Q: The target is small ribosomal subunit protein bS6: MHQYELMVILDPEIDERTVAPSLDKFLNVVRNDGGTIDNVDIWGRRRLAYEINKKSEGIYAVVQLTATGDTTKELDRQLKLSEAVMRTKVLRADEAIAQVAAAQKRADEKAARKAAAAEKTVTEKVGV

The starting binder is a nanobody, numbered sequentially along its chain: EVQLVESGGGLVQPGGSLRLSCAASGFTFSDSWMSWVRQAPGKGLEWIGRITDGGSTDYNPSLKSLVTISRDNSKNTLYLQMNSLRAEDTATYYCAKGLKDFPFPGFIAAMEYWGQGTTVTVSS

Modelled complex:
């Protein structure tokens, strides 16, 4: 299983109150295949960088999930069948998450070396 | 090589303000699209906002009233101004270089290079 990000842009004319429950039903594709929904963030109506279906706005939702590639393809396929969905985009997030984790590990190692050097200096003043 | 170095983090009281900086090197900063991203303890990465090479900004709606992103191309520096801070804003804050002209804001997966982060703690 891999970590993914999904962005969905929905028709701005739909009732925003229906976005969360409708999206949750689609996300059952992930749950039913043994994946997890890690975060759902509904941004509401936003101006688009360019028109989609002759509309200049859309309702944005961003989902972080853990699934197989085949599961994300099936989720994307089901979303694209809905008349309310104007656009979807799915990207693997594993690499970005790994880069952040590696950067944190390097920072932790540098701090540990600095702390060890400081401790050695204190030990030399006291124990000699 | 591309380097991004965040600074300006620390302890701040609730209701306080803080400005973070990101010093960039190893690429043409004035042509770049830059983002701020944060990670609260035990949470996932949360996109804060982006600034284009032309200076246009776009923000996570949940944070837009709290933050302002700016850049100084003469100093190769990206800034994040945060106001009215709350305990929930305690996080490590990262500077990231994203893909230029990528039309879907807020994708963590579209960030090409990351800094090591600077920690902000909001506590009494």
């Amino acid at each position: 299983m891999h970590q993914y990000e999904l962005m969905v842009i929905l028709d701005p004319e739909i009732d925003e109150r229906t976005v969360a429950p409708s999206l949750d039903k689609f996300l059952n594709v992930v749950r039913n295949d043994g994946g997890t929904i890690d975060n759902v963030d509904i941004w509401g109506r936003r101006r688009l960088a360019y028109e989609i279906n002759k509309k200049s706005e859309g309702i944005y939702a961003v989902v972080q999930l853990t699934a197989t590639g085949d599961t994300t393809k099936e989720l994307d396929r089901q979303l694209k069948l809905s008349e309310a969905v104007m656009r979807t985009k799915v990207l693997r997030a594993d690499e970005a998450i790994a880069q952040v984790a590696a950067a944190q590990k390097r920072a932790d190692e540098k701090a540990a070396r600095k702390a060890a050097a400081a401790e050695k200096t204190v030990t030399e003043k006291v124990g000699v | 090589e591309v380097q991004l170095v965040e600074s300006g983090g620390g302890l701040v009281q609730p209701g306080g303000s803080l400005r973070l900086s990101c010093a960039a090197s190893g690429f043409t900063f004035s042509d770049s699209w830059m983002s701020w991203v944060r990670q609260a303890p035990g949470k996932g990465l949360e996109w804060i906002g982006r600034i284009t090479d032309g200076g246009s900004t776009d923000y996570n709606p949940s944070l837009k009233s709290l933050v302002t992103i700016s850049r100084d191309n003469s100093k190769n520096t990206l800034y994040l101004q945060m106001n009215s801070l709350r305990a929930e804003d305690t996080a490590t804050y990262y500077c990231a270089k994203g893909l230029k002209d990528f039309p879907f804001p807020g994708f963590i997966a579209a960030m090409e290079y990351w800094g090591q982060g600077t920690t902000v703690t909001v506590s009494s």

A: The structures and binding effects here are model predictions, so experiments might show something different.

Q: Suppose the binder carries I108M, in its CDR3 loop. Does it become a poorer binder?

A: No, it is predicted to be about as good as before. Both residues lie against target E5 and hydrogen-bond to it through the backbone, so one sizeable hydrophobic side chain seems able to replace the other. The starting design stays.

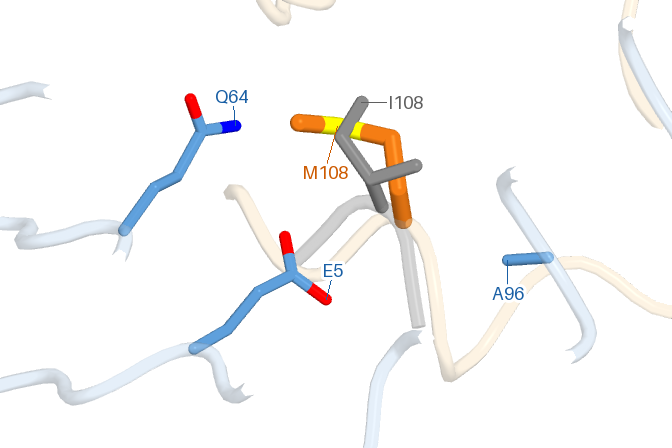
I108M with target E5, Q64 and A96, showing the old side chain in gray, the new one in orange and target residues in blue. Each close-up shows one of several predicted models, with close polar atoms joined by dashes; the text goes by what most predictions agree on, which may be fewer bonds.

Q: Is I108L/A109Y/Y113S, all in CDR3, expected to keep, gain or lose binding?

A: It is expected to lose a great deal, and the mutations are dropped. Beforehand, binder I108 and A109 both make backbone hydrogen bonds to target E5, and A109 nestles against target L91 and A93. Afterward, the binder cannot be placed reliably. Tyrosine may be too large for position 109, but this design cannot single out one mutation.

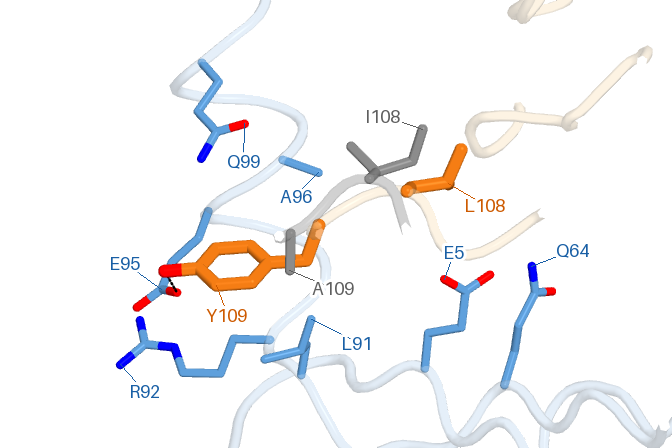
A109Y and I108L with target residues including E5, L91 and A96.

Q: Does P105N/F107N/A109N enhance binding?

A: No, it reduces predicted binding, so the starting design remains. Binder F107 contacts target E5, L6, M7, K89 and L91, whereas N107 keeps only M7. Binder N109 hydrogen-bonds to target E5 but leaves L91 and A93, and position 105 gives up its faint contacts. The binder shifts, bringing its W33 against target A49 and Y50. Three polar side chains together probably suit this largely hydrophobic patch poorly.

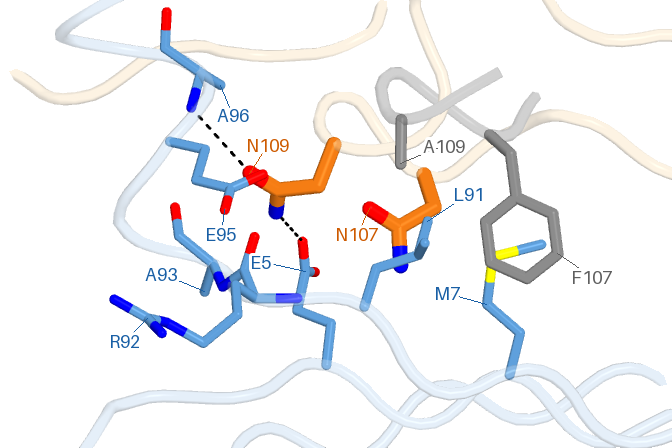
F107N and A109N with target residues including E5, M7, L91 and A93.

Q: Is binding preserved with Y113N?

A: Preserved and improved, according to the prediction, making this the best design so far. At the end of CDR3, binder Y113 only grazes target Q99, and asparagine has no lasting contact with the target. The contacts do not explain the gain.

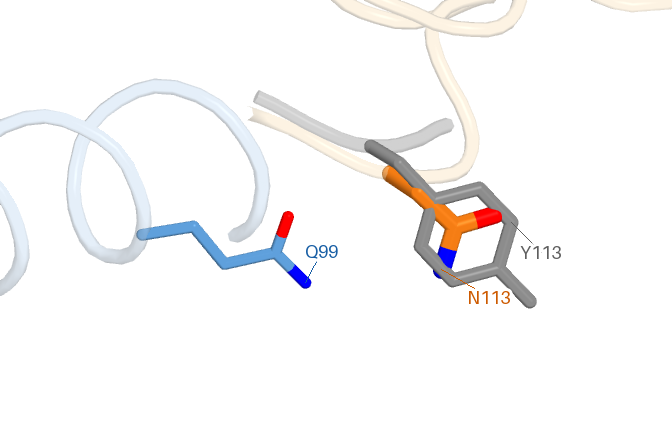
Y113N with target Q99.

Q: True or false: with A110G added in CDR3, the binder no longer binds as well as the best design so far.

A: True, it is predicted to bind far less well, and alanine stays. Binder A110 has no stable target contact, and glycine merely brushes target L91. Elsewhere some packing is gained, but hydrogen bonds to target Q64 and Q104 disappear, as does the contact of binder F102 with target L91. Glycine's flexibility may change how this version of the loop sits.

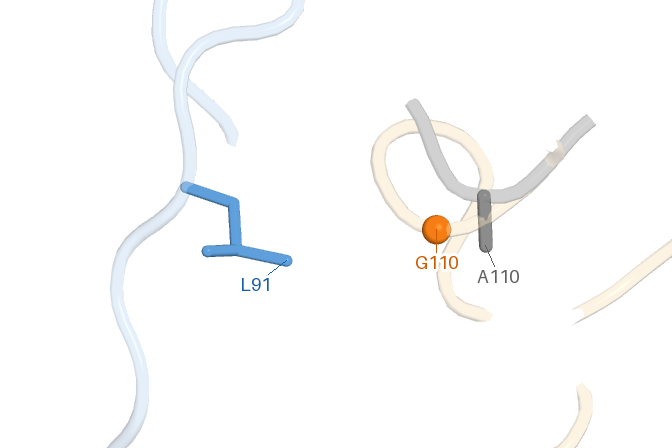
A110G with target L91.

Q: Suppose F107M is present, in the middle of CDR3. Is the result a poorer binder?

A: No, a better one in the prediction, and F107M is carried forward with Y113N. Methionine covers the same target residues as phenylalanine: E5, M7, K89 and L91. Binder F104 now also reaches target I9 and T88, although binder L45 loses its backbone hydrogen bond to target Q64. A flexible hydrophobic chain may let the neighboring loop settle more closely on the target's strands.

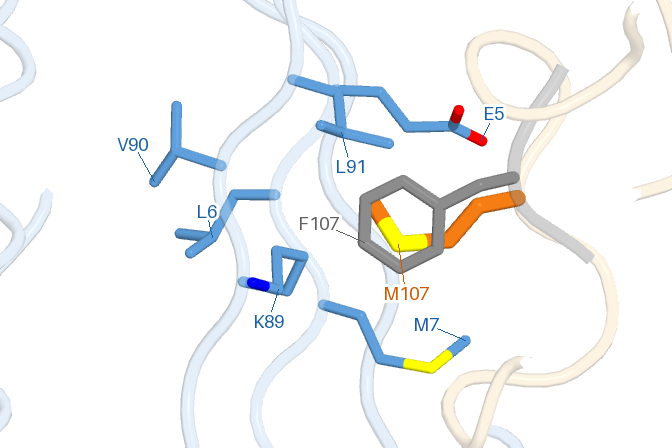
F107M with target residues including E5, M7, K89 and L91.

Q: With M107 in place, does A110G enhance binding?

A: No, it sharply reduces modelled binding and is not kept. Either residue only skims target L91, and binder D101 even gains a hydrogen bond to target Y50. These contacts leave the loss unexplained.

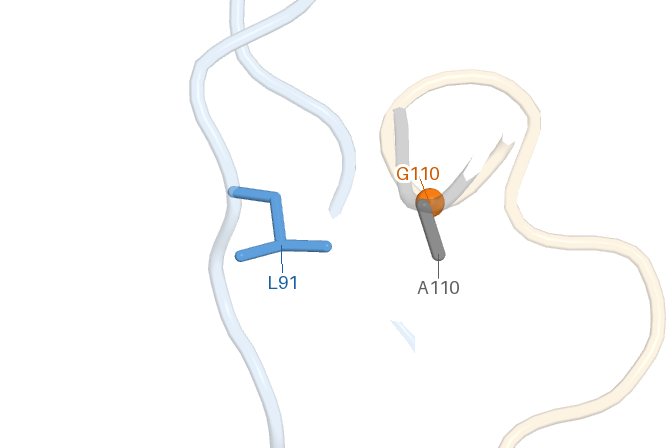
A110G beside target L91.

Q: Is G98D, near the start of CDR3, likely to keep, gain or lose binding?

A: It is predicted to keep it. Neither residue holds a contact with the target. Binder F102 picks up target K89 and binder M107 picks up target L6, with no clear benefit, so the best design so far is unchanged.

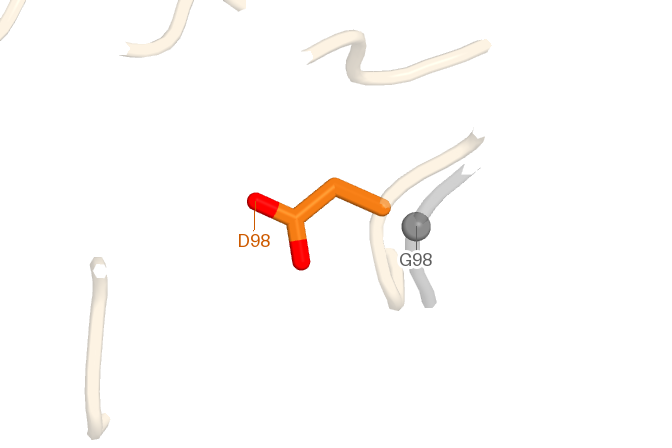
G98D, with no target residue close enough to be drawn.

Q: Is binding preserved with A109L?

A: No, predicted binding is greatly reduced, and A109 stays. Alanine's methyl group fits against target L91 and A93 while its backbone bonds to target E5. With leucine, no dependable binding arrangement emerges. The space probably takes only a small side chain, which also fits the earlier designs carrying tyrosine or asparagine here.

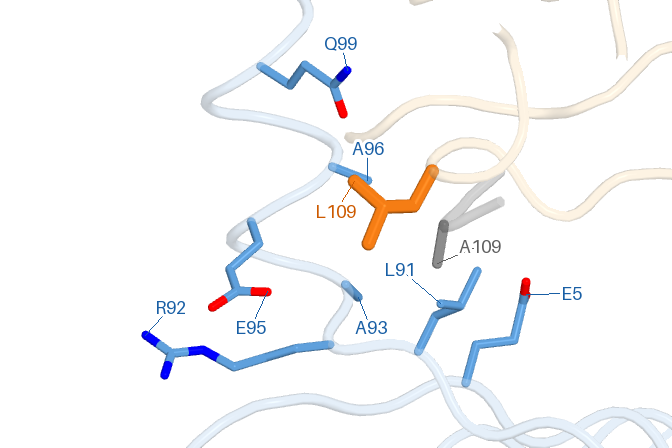
A109L with target residues including E5, L91 and A93.

Q: True or false: with I108S, the binder no longer matches the best design so far.

A: True, it is computed to bind far less well, so I108 is retained. Serine keeps the backbone hydrogen bond to target E5 but no longer rests against that residue. Since methionine is tolerated here, side-chain bulk or hydrophobicity seems to matter beyond the backbone bond.

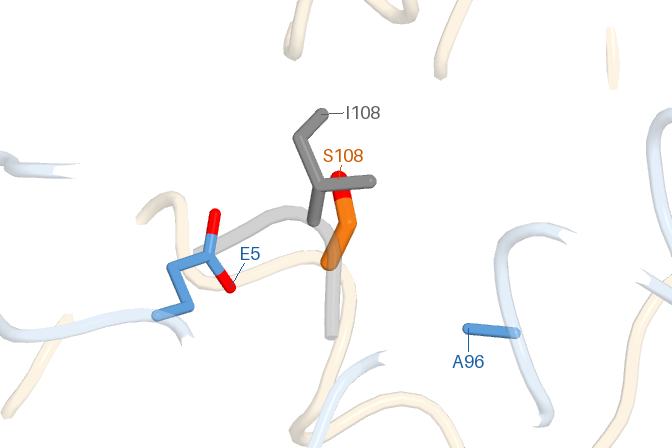
I108S with target E5 and A96.

Q: Suppose the binder carries M107Y. Does it bind more poorly?

A: Yes, much more poorly in the prediction, and M107 stays. Tyrosine touches the same four target residues and adds hydrogen bonds to the backbone of target E5, K89, V90 and L91, while binder F102 loses target L91. Burying a hydroxyl on a rigid ring may cost more than those bonds return.

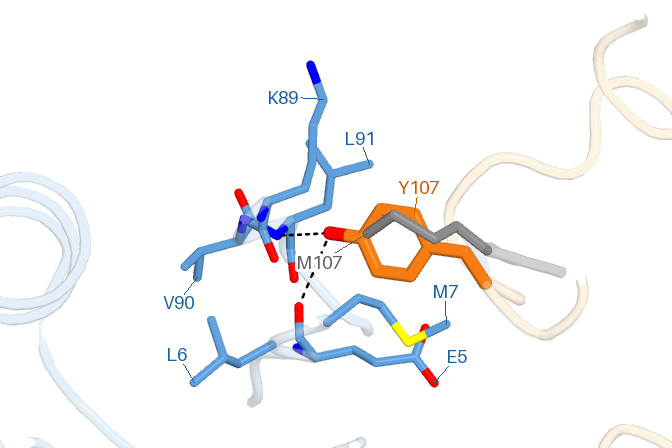
M107Y with target residues including E5, K89, V90 and L91.

Q: Should N113L keep, gain or lose binding?

A: It is expected to keep it, and N113 remains. Asparagine has only a glancing contact with target Q99, and leucine has no persistent one. As such different residues perform alike, the earlier gain here may come from removing tyrosine.

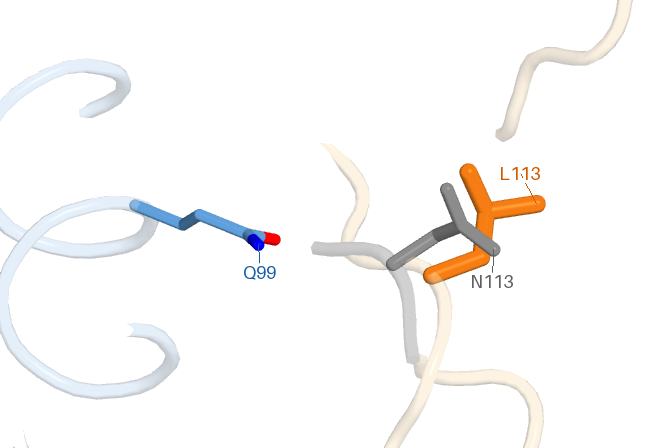
N113L with target Q99.

Q: Does G98D/P103I/A110G, all in CDR3, enhance binding?

A: Yes, it enhances predicted binding, and all three mutations join the best design so far. Binder P103 hardly reaches target Y50, whereas isoleucine lies against Y50 and I52 and makes a backbone hydrogen bond to target Y60. Binder D98 stays off the target, and G110 just brushes target L91. Binder D101 gains a salt bridge with target K89, and binder F102 moves from target L91 to A49. Binder P105 and I108 lose their packing against target Y60 and E5, respectively.

Replacing proline frees a backbone NH, and isoleucine offers more hydrophobic surface, but no design isolates P103I. G98D alone is neutral and A110G alone is very unfavorable in the predictions, so the gain belongs to the combination, perhaps through a rearranged loop.

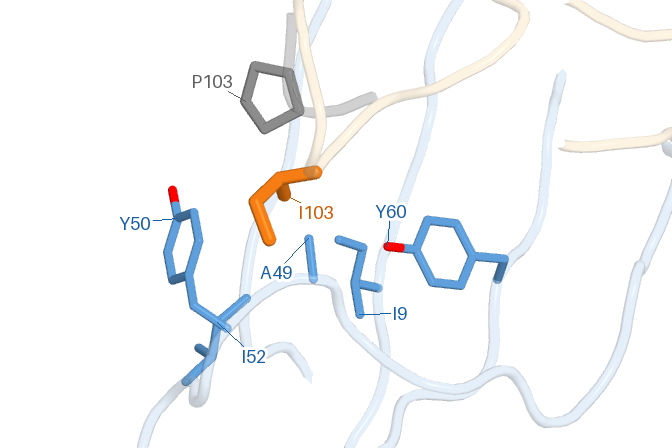
P103I with target I9, A49, Y50, I52 and Y60.

Q: Is binding preserved with Y59Q, in CDR2?

A: Yes, predicted binding is essentially preserved, and Y59 stays. Its backbone hydrogen bond to target R46 fades to a slight touch with glutamine, while binder S62 gains a hydrogen bond to target D41. The two changes may offset each other.

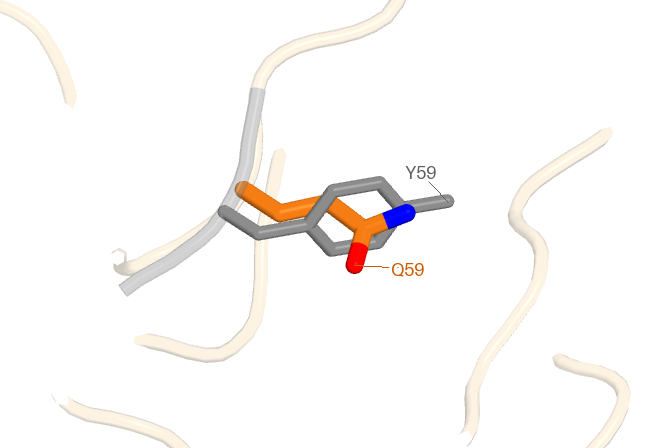
Y59Q, with no target residue near enough to be drawn.

Q: True or false: with G106P in CDR3, the binder no longer binds as well as the best design so far.

A: True, it is modelled to bind far less well, so G106 is kept. Glycine lightly touches target E5, and proline has no consistent contact. Binder I103 loses target I52, though binder N60 and P105 gain contacts with target W43 and Y60, respectively. A second proline directly after P105 may restrict the shape the loop needs.

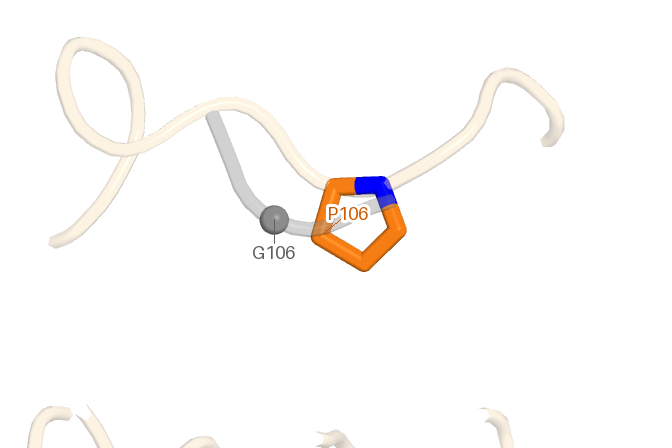
G106P, with no target residue within drawing range.

Q: Which design is best overall?

A: The one carrying G98D/P103I/F107M/A110G/Y113N, which is predicted to bind far better than the start and has a confidently modelled interface. Its sequence is: EVQLVESGGGLVQPGGSLRLSCAASGFTFSDSWMSWVRQAPGKGLEWIGRITDGGSTDYNPSLKSLVTISRDNSKNTLYLQMNSLRAEDTATYYCAKDLKDFIFPGMIAGMENWGQGTTVTVSS

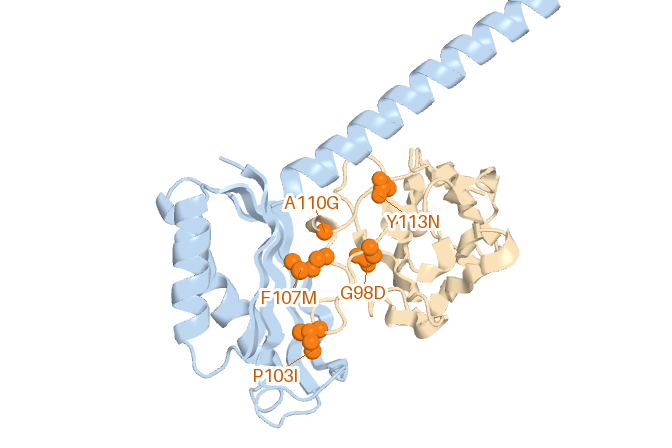
The final complex, with the target in pale blue, the binder in pale orange and side chains that differ from the start as orange spheres.

Q: What does this target want from a binder?

A: The predictions favor a largely hydrophobic CDR3 spread over the target's strands and an adjoining loop. Binder I103 meets target Y50 and I52, aromatic F104 covers target M7, I9 and R87 to K89, and flexible M107 lies across target E5, M7, K89 and L91. Binder positions 108 and 109 hold target E5 through their backbones, with a sizeable hydrophobic residue favored at 108 and small alanine at 109.

Around this core, acidic binder D58 and D101 pair with target R46 and K89. In the framework, binder W47 and P61 meet target W43, while binder L45, Y94 and W114 rest on the target helix around V100, though none of these surrounding positions is varied.

The predictions disfavor bulk at binder position 109, serine at 108, tyrosine at 107 or 113, proline at 106, and asparagines placed together at 105, 107 and 109. They favor glycine at 110 only in the company of G98D/P103I.